Antibody mutations against a DUF6916 family protein

The target is a DUF6916 family protein from Undibacterium.

Target sequence: MTFTAAQFLPHVGSQFSIPFGDGLSLTLTLDDVKDSTTASSPHHFFSLNFSSNASTALPQGIYALQHASLATQEIFLVPFSKTERGVSYSATFSVEK

Starting Fv, numbered sequentially along each chain: VH: QVQLVQSGAEVKKPGSSVKVSCKASGGTFSNYVFGWVRQAPGQGLEWVGSVDSDSGTTNYARKFQGRVTITADKSSNIAYMELTSLRFEDTAVYYCARIVPIPVDTPGGGVILVLSVWGQGTTVTVSS VL: QSALTQPPSASGSPGQSVTISCTGTYNDTEWLDFLSWYQQHAGKVPKLMIFEAKIRVSGVPDRFSGSKSGNTASLTVSGLQAEDEADYYCSSQDSDTGVVVFGGGTKLTVL

Co-folded model of the target and the binder:
């Protein structure tokens, strides 16, 4: 399955879920999709920004992100901001065209 | 979903030992962390300890160190709690629970231990 | 030994909000990252309601909320209903040893 920014763009503002088992999960909102792909590049370059309302950050790593309209995706998340309001994560992709 | 079924009630004399079992079923597992919590009549919840079924790593409350042994059989998904040198004050309902470890990005690293699913409890009565 | 202090009782009338506190003896607030809340109806097994201080377990009504401030975690039950009458326990763990500890419990009475 080839990942593209276009697959995620319709889902900005929607919620993804990371399951931990036994009905425990963390809810993430997809806040932004940034497509940096150039016409001359052999790769698609894009990033996804997620946020949670949790008080603590997940360590960077691969998580299974579930969504109502997308197949479950294993995504490497990197926390980059933690405030009293929540935690922000980024995922960056470089995928051959 | 995951269910935990515990062995039946026990009546024991002071100075003896008890071994309570807890069988997990109905979930995906190859790696269960089992916790044990007791509740004396009319009292609150008290941590006894836990075992990671994969590594065998245990975590015991200081109060029980030296008297408790918590084990798990990974192939059968059964955890056991053995408490020795029983006293009257060990009379309680003993619960097993499945623990979900949730990772946390903190300076020291770590996991949150969440007791997500509880067994029905096993009453242990210590009486002469 | 670590201790979590809860009031032994709390009460409210149907429709009101009630807050149950859980106060630690630690010098820092790191223990709040490990905090959970459990509900136990009389004669029943405990049930996990909230973990990581604020995250509600799937299926737990929105009227149950967790918060933290300073060295205190709080469970707030808004829109109090008769079925909310139960014992409530906070729980945390030592970040170094992983040993779990429970508060003494709070009996919530609905008047």
């Amino acid at each position: 399955m080839t990942f593209t920014a276009a697959q995620f763009l319709p889902h900005v503002g929607s919620q993804f879920s990371i399951p931990f088992g036994d009905g425990l999960s963390l809810t993430l909102t997809l806040d932004d999709v940034k497509d940096s792909t150039t016409a001359s590049s052999p790769h698609h370059f894009f990033s996804l920004n997620f946020s949670s309302n949790a008080s603590t950050a997940l360590p960077q790593g691969i998580y299974a992100l579930q969504h109502a309209s997308l197949a479950t995706q294993e995504i490497f998340l990197v926390p980059f901001s933690k405030t009293e309001r929540g935690v922000s994560y980024s995922a960056t992709f470089s995928v051959e065209k | 979903q995951v269910q935990l079924v515990q062995s039946g009630a026990e009546v024991k004399k002071p100075g003896s030992s008890v071994k309570v079992s807890c069988k997990a079923s109905g979930g995906t597992f190859s790696n269960y962390v089992f916790g044990w919590v007791r509740q004396a009549p009319g009292q609150g919840l008290e941590w006894v300890g836990s075992v990671d079924s994969d590594s065998g790593t245990t975590n015991y409350a200081r109060k029980f160190q030296g008297r408790v042994t918590i084990t798990a059989d990974k192939s059968s998904n059964i955890a056991y709690m053995e408490l020795t040198s029983l006293r009257f004050e060990d009379t309680a309902v003993y619960y097993c629970a499945r623990i979900v470890p949730i990772p946390v990005d903190t300076p020291g690293g770590g996991v949150i231990l969440v007791l997500s699913v509880w067994g029905q409890g096993t009453t242990v009565t210590v009486s002469s | 030994q670590s201790a979590l202090t809860q009031p032994p009782s709390a009460s409210g009338s149907p429709g009101q909000s009630v807050t149950i506190s859980c106060t630690g003896t630690y010098n820092d607030t790191e223990w709040l990252d490990f905090l959970s809340w459990y509900q136990q109806h009389a004669g029943k097994v405990p049930k996990l309601m909230i973990f990581e201080a604020k995250i509600r377990v799937s299926g737990v009504p929105d009227r149950f909320s967790g918060s933290k401030s300073g060295n205190t975690a709080s469970l707030t039950v808004s829109g109090l209903q008769a079925e909310d009458e139960a014992d409530y326990y906070c729980s945390s763990q030592d970040s170094d040893t992983g040993v779990v500890v429970f508060g003494g419990g709070t009996k919530l009475t609905v008047l």

All structures and binding effects described here come from prediction rather than measurement.

Trial 1. Problem: What follows from VH S to R at position 116, with VL E to R at 52 and V to F at 57? Solution: The variant is predicted to bind far more weakly than the start, and no reliable pose emerges. Originally, VH S116 hydrogen-bonds to target D22, VL E52 hydrogen-bonds to target T56, and VL V57 grazes target G23. The larger replacements may not fit. The start remains the running best.

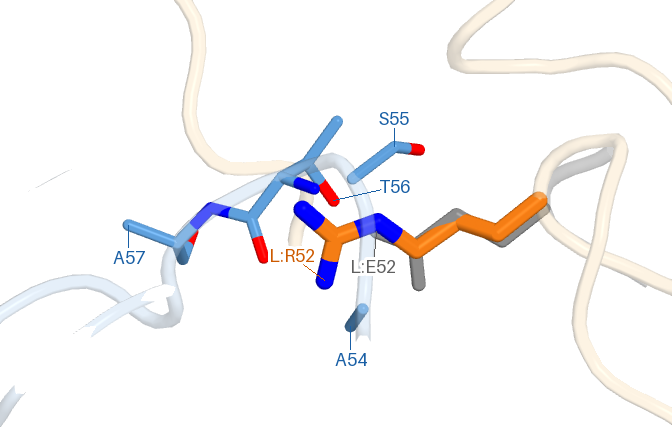
VL E to R at 52, overlaid on the earlier pose near target S55 and T56, with the old side chain gray, the new orange and the target blue. The close-ups each come from a single predicted structure, whose polar contacts are dashed; only those that persist from model to model count as bonds in the text.

Trial 2. Problem: How do VH V to I at position 100, VH P to N at 103 and VL F to M at 51 fare? Solution: They are predicted to be strongly deleterious, leaving the pose uncertain. The original residues make nonpolar contacts: VH V100 with target F20, D22 and L24, VH P103 with target P59, and VL F51 with target L24. Polar asparagine may suit its site poorly. All are discarded.

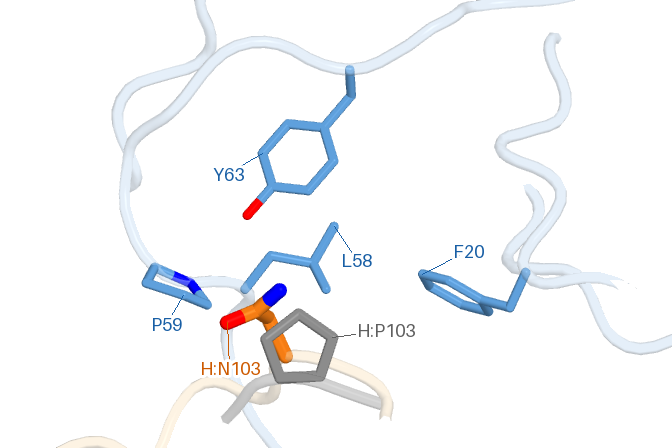
VH P to N at 103, overlaid on the earlier pose near target F20 and P59.

Trial 3. Problem: What about VH F to Y at position 29 and I to L at 112? Solution: The pair is predicted to be roughly neutral. VH Y29 gains hydrogen bonds to target D22, where phenylalanine had no stable contact, yet brings no clear benefit. Neither residue at VH 112 steadily touches the target. The start stays.

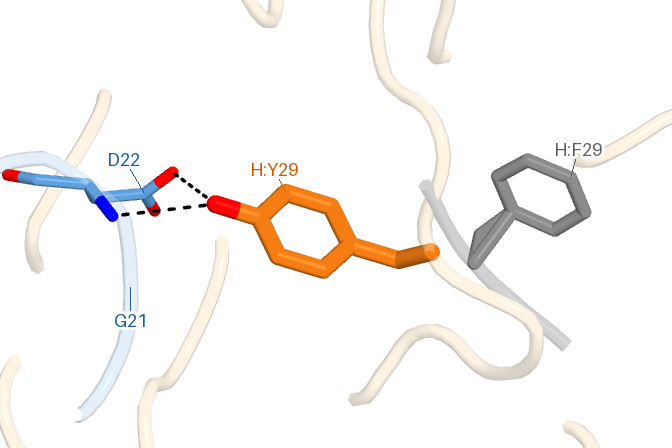
VH F to Y at 29, beside target G21 and D22.

Trial 4. Problem: Consider VH R to K at position 98, D to T at 105 and S to D at 116: what results? Solution: This is a much poorer predicted binder, without a dependable pose, and is dropped. VH R98 had a salt bridge to target D22, and VH D105 a backbone hydrogen bond to target A57. Aspartate at VH 116 plausibly repels target D22, which serine hydrogen-bonded.

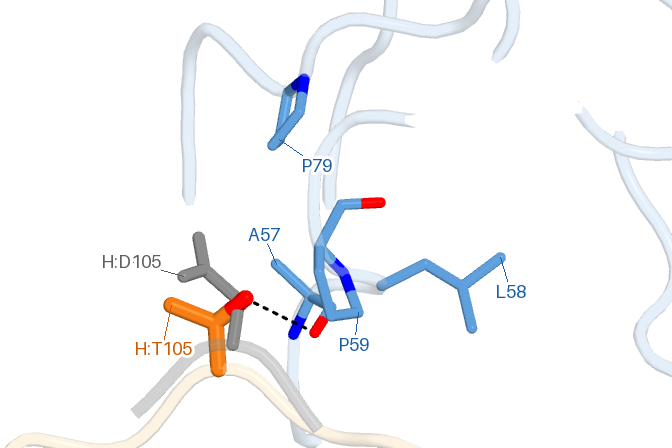
VH D to T at 105, near target A57 and P59.

Trial 5. Problem: What comes of VH V to I at position 100, VH P to Q at 101 and VL T to P at 29? Solution: The variant outperforms the start in silico and becomes the running best. VH I100 keeps valine's contacts with target F20, D22 and L24, perhaps filling the space better, and VL V57 now rests against target G23. The other mutated positions make no lasting target contact before or after, and the credit cannot be divided.

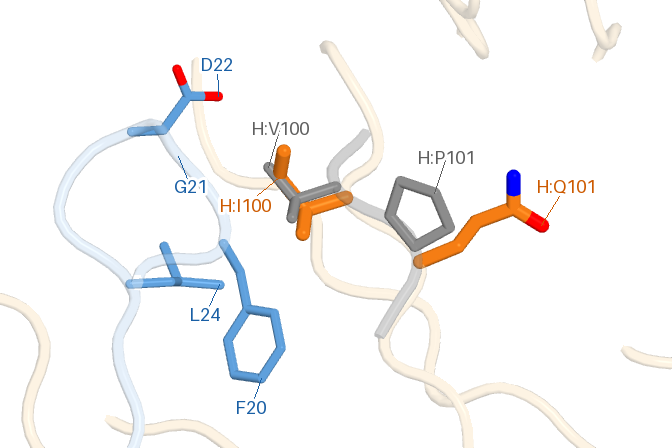
VH V to I at 100 and P to Q at 101, with target F20, D22 and L24.

Trial 6. Problem: How does the running best respond to VH V to F at position 104 and V to I at 114? Solution: It is predicted to bind more tightly, and both mutations carry forward. These CDR-H3 positions keep their partners, target T56 and L24 respectively, while VL D33 gains contact with target S55. The larger side chains may bury more surface.

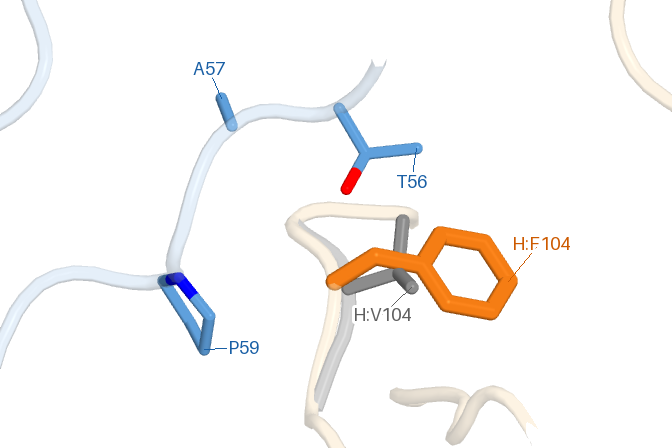
VH V to F at 104, near target T56 and A57.

Trial 7. Problem: What is the effect of VH F to Y at position 29, D to A at 105 and I to V at 114? Solution: Predicted binding is weaker, so the running best stands. VH A105 keeps the backbone bond to target A57 but loses packing against it and target P59, suggesting that this side chain matters. VH V114 still meets target L24, while VH Y29 has no stable contact.

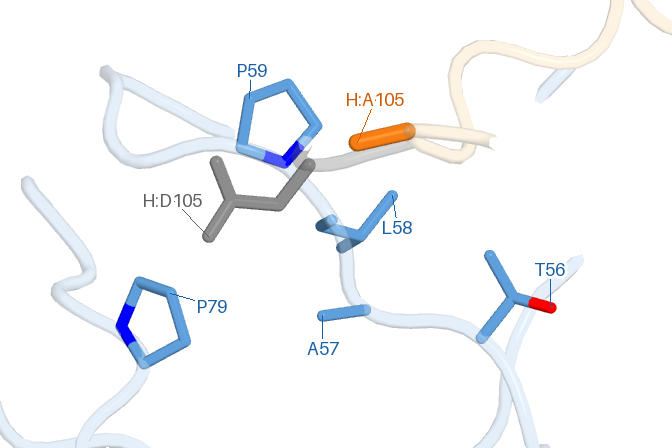
VH D to A at 105, near target A57 and P59.

Trial 8. Problem: And VH F to P at position 29 with D to R at 105? Solution: The pair underperforms badly in silico and is set aside. VH R105 loses the backbone bond and only brushes target T56 and A57, perhaps being too long to settle there. VH P29 loses a faint contact with target G21.

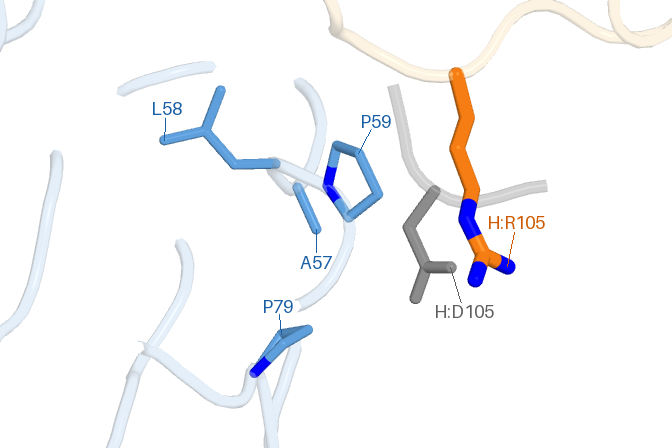
VH D to R at 105, near target A57 and P59.

Trial 9. Problem: What do VH I to E at position 112 and I to M at 114 do? Solution: They are predicted to be deleterious and are not kept. VH E112 loses a marginal contact with target T56. VH M114 still meets target L24, though perhaps less snugly. Elsewhere, VH P103 leaves target P59.

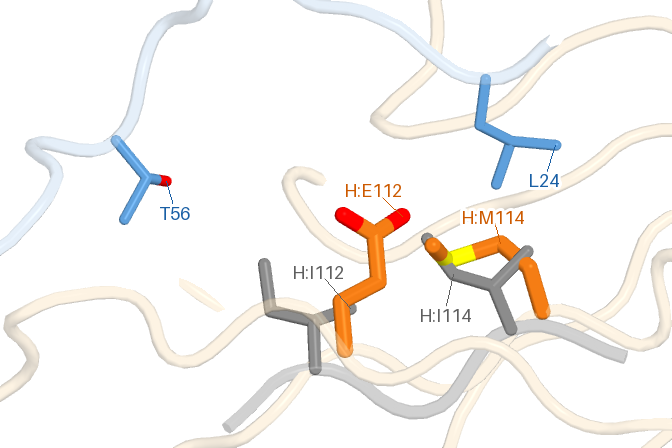
VH I to E at 112 and I to M at 114, with target L24 and T56.

Trial 10. Problem: What if VH takes F to Y at position 29 and I to V at 100? Solution: Predicted binding is about unchanged, as the running best remains in place. VH Y29 hydrogen-bonds to target D22 and touches target G21, while VH V100 gives up isoleucine's contact with that glycine. The effects may cancel, or both may be small.

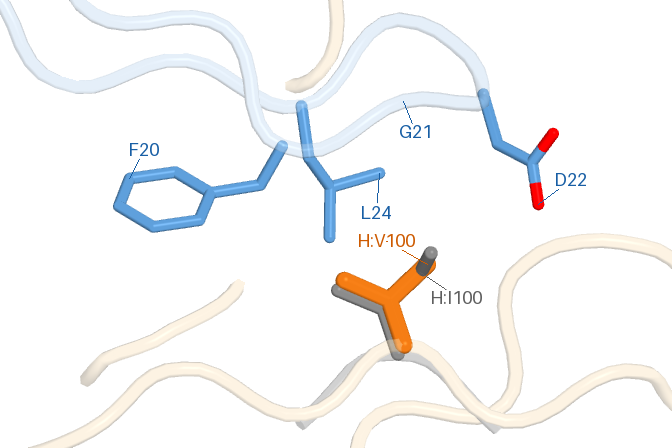
VH I to V at 100, with target F20, G21, D22 and L24.

Trial 11. Problem: How do VH I to D at position 112 and VL K to R at 54 perform? Solution: The result is a poorer predicted binder and is dropped. VL R54 preserves the hydrogen bond to the backbone of target N53 but loses packing on target A54. VH D112, like glutamate earlier, no longer grazes target T56, so an acid may be unsuitable here.

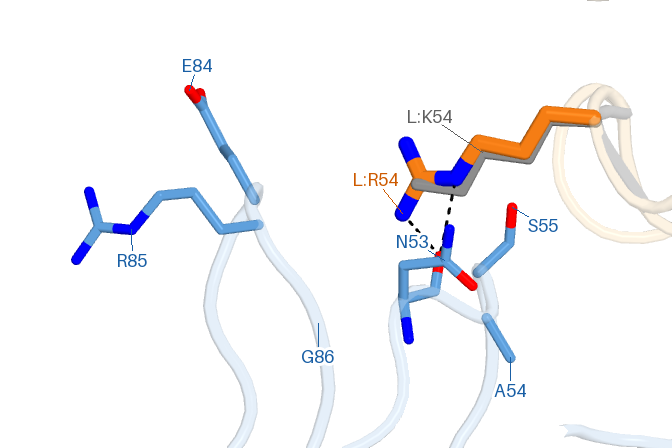
VL K to R at 54, near target N53 and A54.

Trial 12. Problem: What follows from VH I to R at position 100 and VL K to Y at 54? Solution: The variant is predicted to bind much more weakly and is discarded. VH R100 trades packing on target F20 and G21 for a hydrogen bond to the former's backbone; burying charge near target L24 is probably costly. VL Y54 loses both lysine contacts, with target N53 and A54.

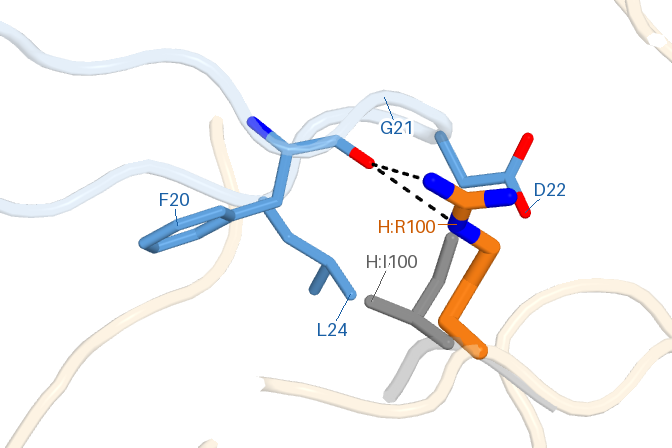
VH I to R at 100, with target F20, D22 and L24.

Trial 13. Problem: What about VH R to S at position 98, VH I to D at 112 and VL S to N at 58? Solution: In silico, the set underperforms by a wide margin and is not retained. VH S98 hydrogen-bonds to target D22 but cannot supply the salt bridge, a likely cost. VL N58 loses the backbone bond to target G23, and VH D112 again lacks stable contact.

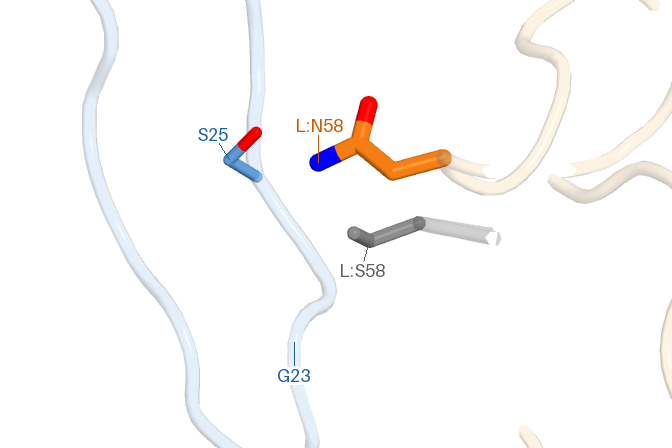
VL S to N at 58, beside target G23 and S25.

Trial 14. Problem: How does VH F to L at position 29 fare with VL F to M at 51 and E to S at 52? Solution: The combination is predicted to be deleterious, so the running best holds. VL S52, possibly too short, loses the hydrogen bonds to target S55 and T56. Framework residue VL M51 still meets target L24, while VH L29 stops grazing target G21.

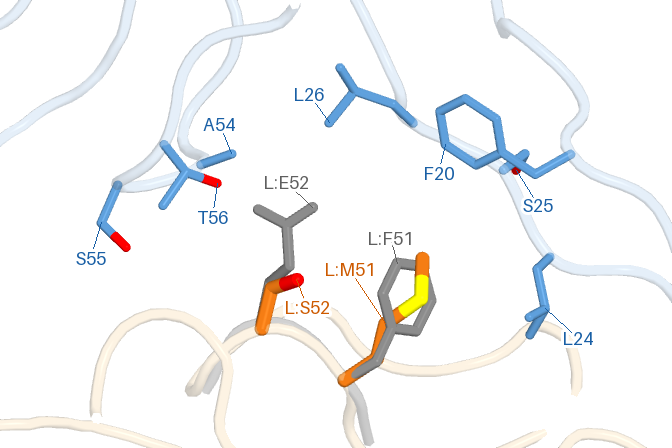
VL F to M at 51 and E to S at 52, near target L24, S55 and T56.

Trial 15. Problem: What results from VH F to I at position 29, P to I at 103 and I to L at 114? Solution: Binding is predicted to weaken, and none is kept. VH I103 and L114 preserve contact with target P59 and L24, and VH I29 loses only a faint touch. However, VL D33 and E52 lose contacts with target S55, which hints at a shifted fit.

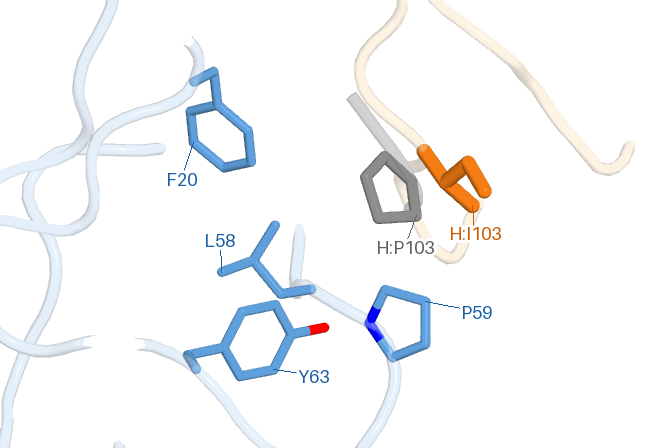
VH P to I at 103, near target F20 and P59.

Trial 16. Problem: What does VH S to E at position 116 do alongside VL D to G at 33 and A to F at 53? Solution: This much poorer predicted binder is dropped. VH E116 now hydrogen-bonds to the backbone of target D22 and G23, but brings like charges together, and VH R98 and I100 lose packing on target D22. VL G33 swaps packing on target S55 and T56 for a backbone bond. VL F53, like alanine, only skims target S55.

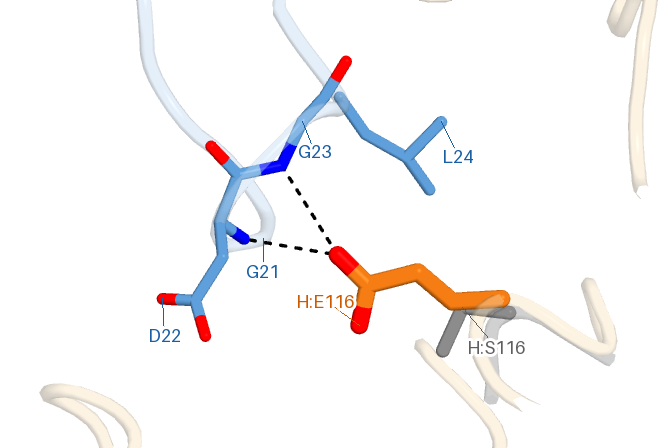
VH S to E at 116, beside target G21 through L24.

Trial 17. Problem: How do VH P to Y at position 103, F to L at 104 and D to E at 105 compare? Solution: They underperform the running best in silico and are discarded. All three retain their contacts, collectively with target T56, A57 and P59. Only the VL E52 backbone bond to target S55 disappears, so the contacts explain little.

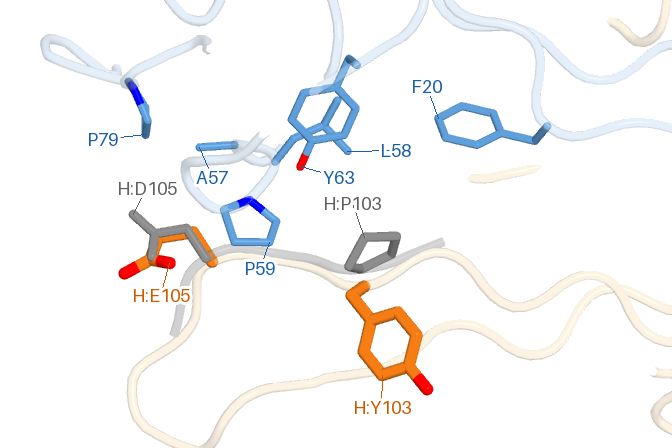
VH P to Y at 103 and D to E at 105, near target A57 and P59.

Trial 18. Problem: What comes of VH F to G at position 104, VH V to W at 117 and VL F to L at 51? Solution: They are predicted to be strongly deleterious and are not kept. Removing the aromatic rings leaves VH G104 scarcely touching target T56 and VL L51 scarcely touching target L24. VH W117 still contacts target D22, but its bulk might explain why VL S58 loses its bond to target G23.

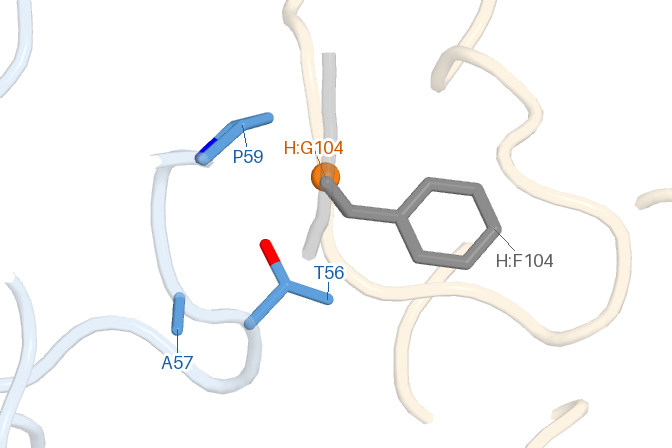
VH F to G at 104, near target T56, A57 and P59.

The overall best is the trial 6 design, a far better predicted binder than the start. It carries VH I100, Q101, F104 and I114, plus VL P29.

Final sequence: VH: QVQLVQSGAEVKKPGSSVKVSCKASGGTFSNYVFGWVRQAPGQGLEWVGSVDSDSGTTNYARKFQGRVTITADKSSNIAYMELTSLRFEDTAVYYCARIIQIPFDTPGGGVILILSVWGQGTTVTVSS VL: QSALTQPPSASGSPGQSVTISCTGTYNDPEWLDFLSWYQQHAGKVPKLMIFEAKIRVSGVPDRFSGSKSGNTASLTVSGLQAEDEADYYCSSQDSDTGVVVFGGGTKLTVL

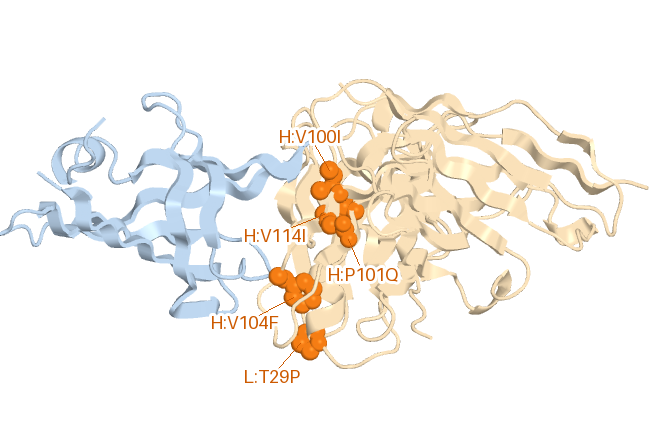
The final complex, with the target pale blue, the binder pale orange and side chains that differ from the start as orange spheres.

The predictions favor a binder that grips two stretches of the target, though every trial combines mutations, so individual preferences are inferences. Along target F20 to L24, they favor positive VH R98 and small, polar VH S116 against target D22. Around target F20 and L24 they favor nonpolar side chains: isoleucine or valine at VH 100, isoleucine at VH 102 and 114, and VL L48 and F51. VL S58 adds a backbone bond to target G23.

Along target N53 to P59, they favor compact VH P103, aromatic VH F104 and packing from VL D33, with hydrogen bonds from VH D105, VL E52 and VL K54. They disfavor charged residues at VH 100 and 116, acids at VH 112, loss of the salt bridge, and shrinking VH 104, VH 105 or VL 52. Extra hydrogen bonds, such as those from VH Y29, do not by themselves ensure tighter predicted binding.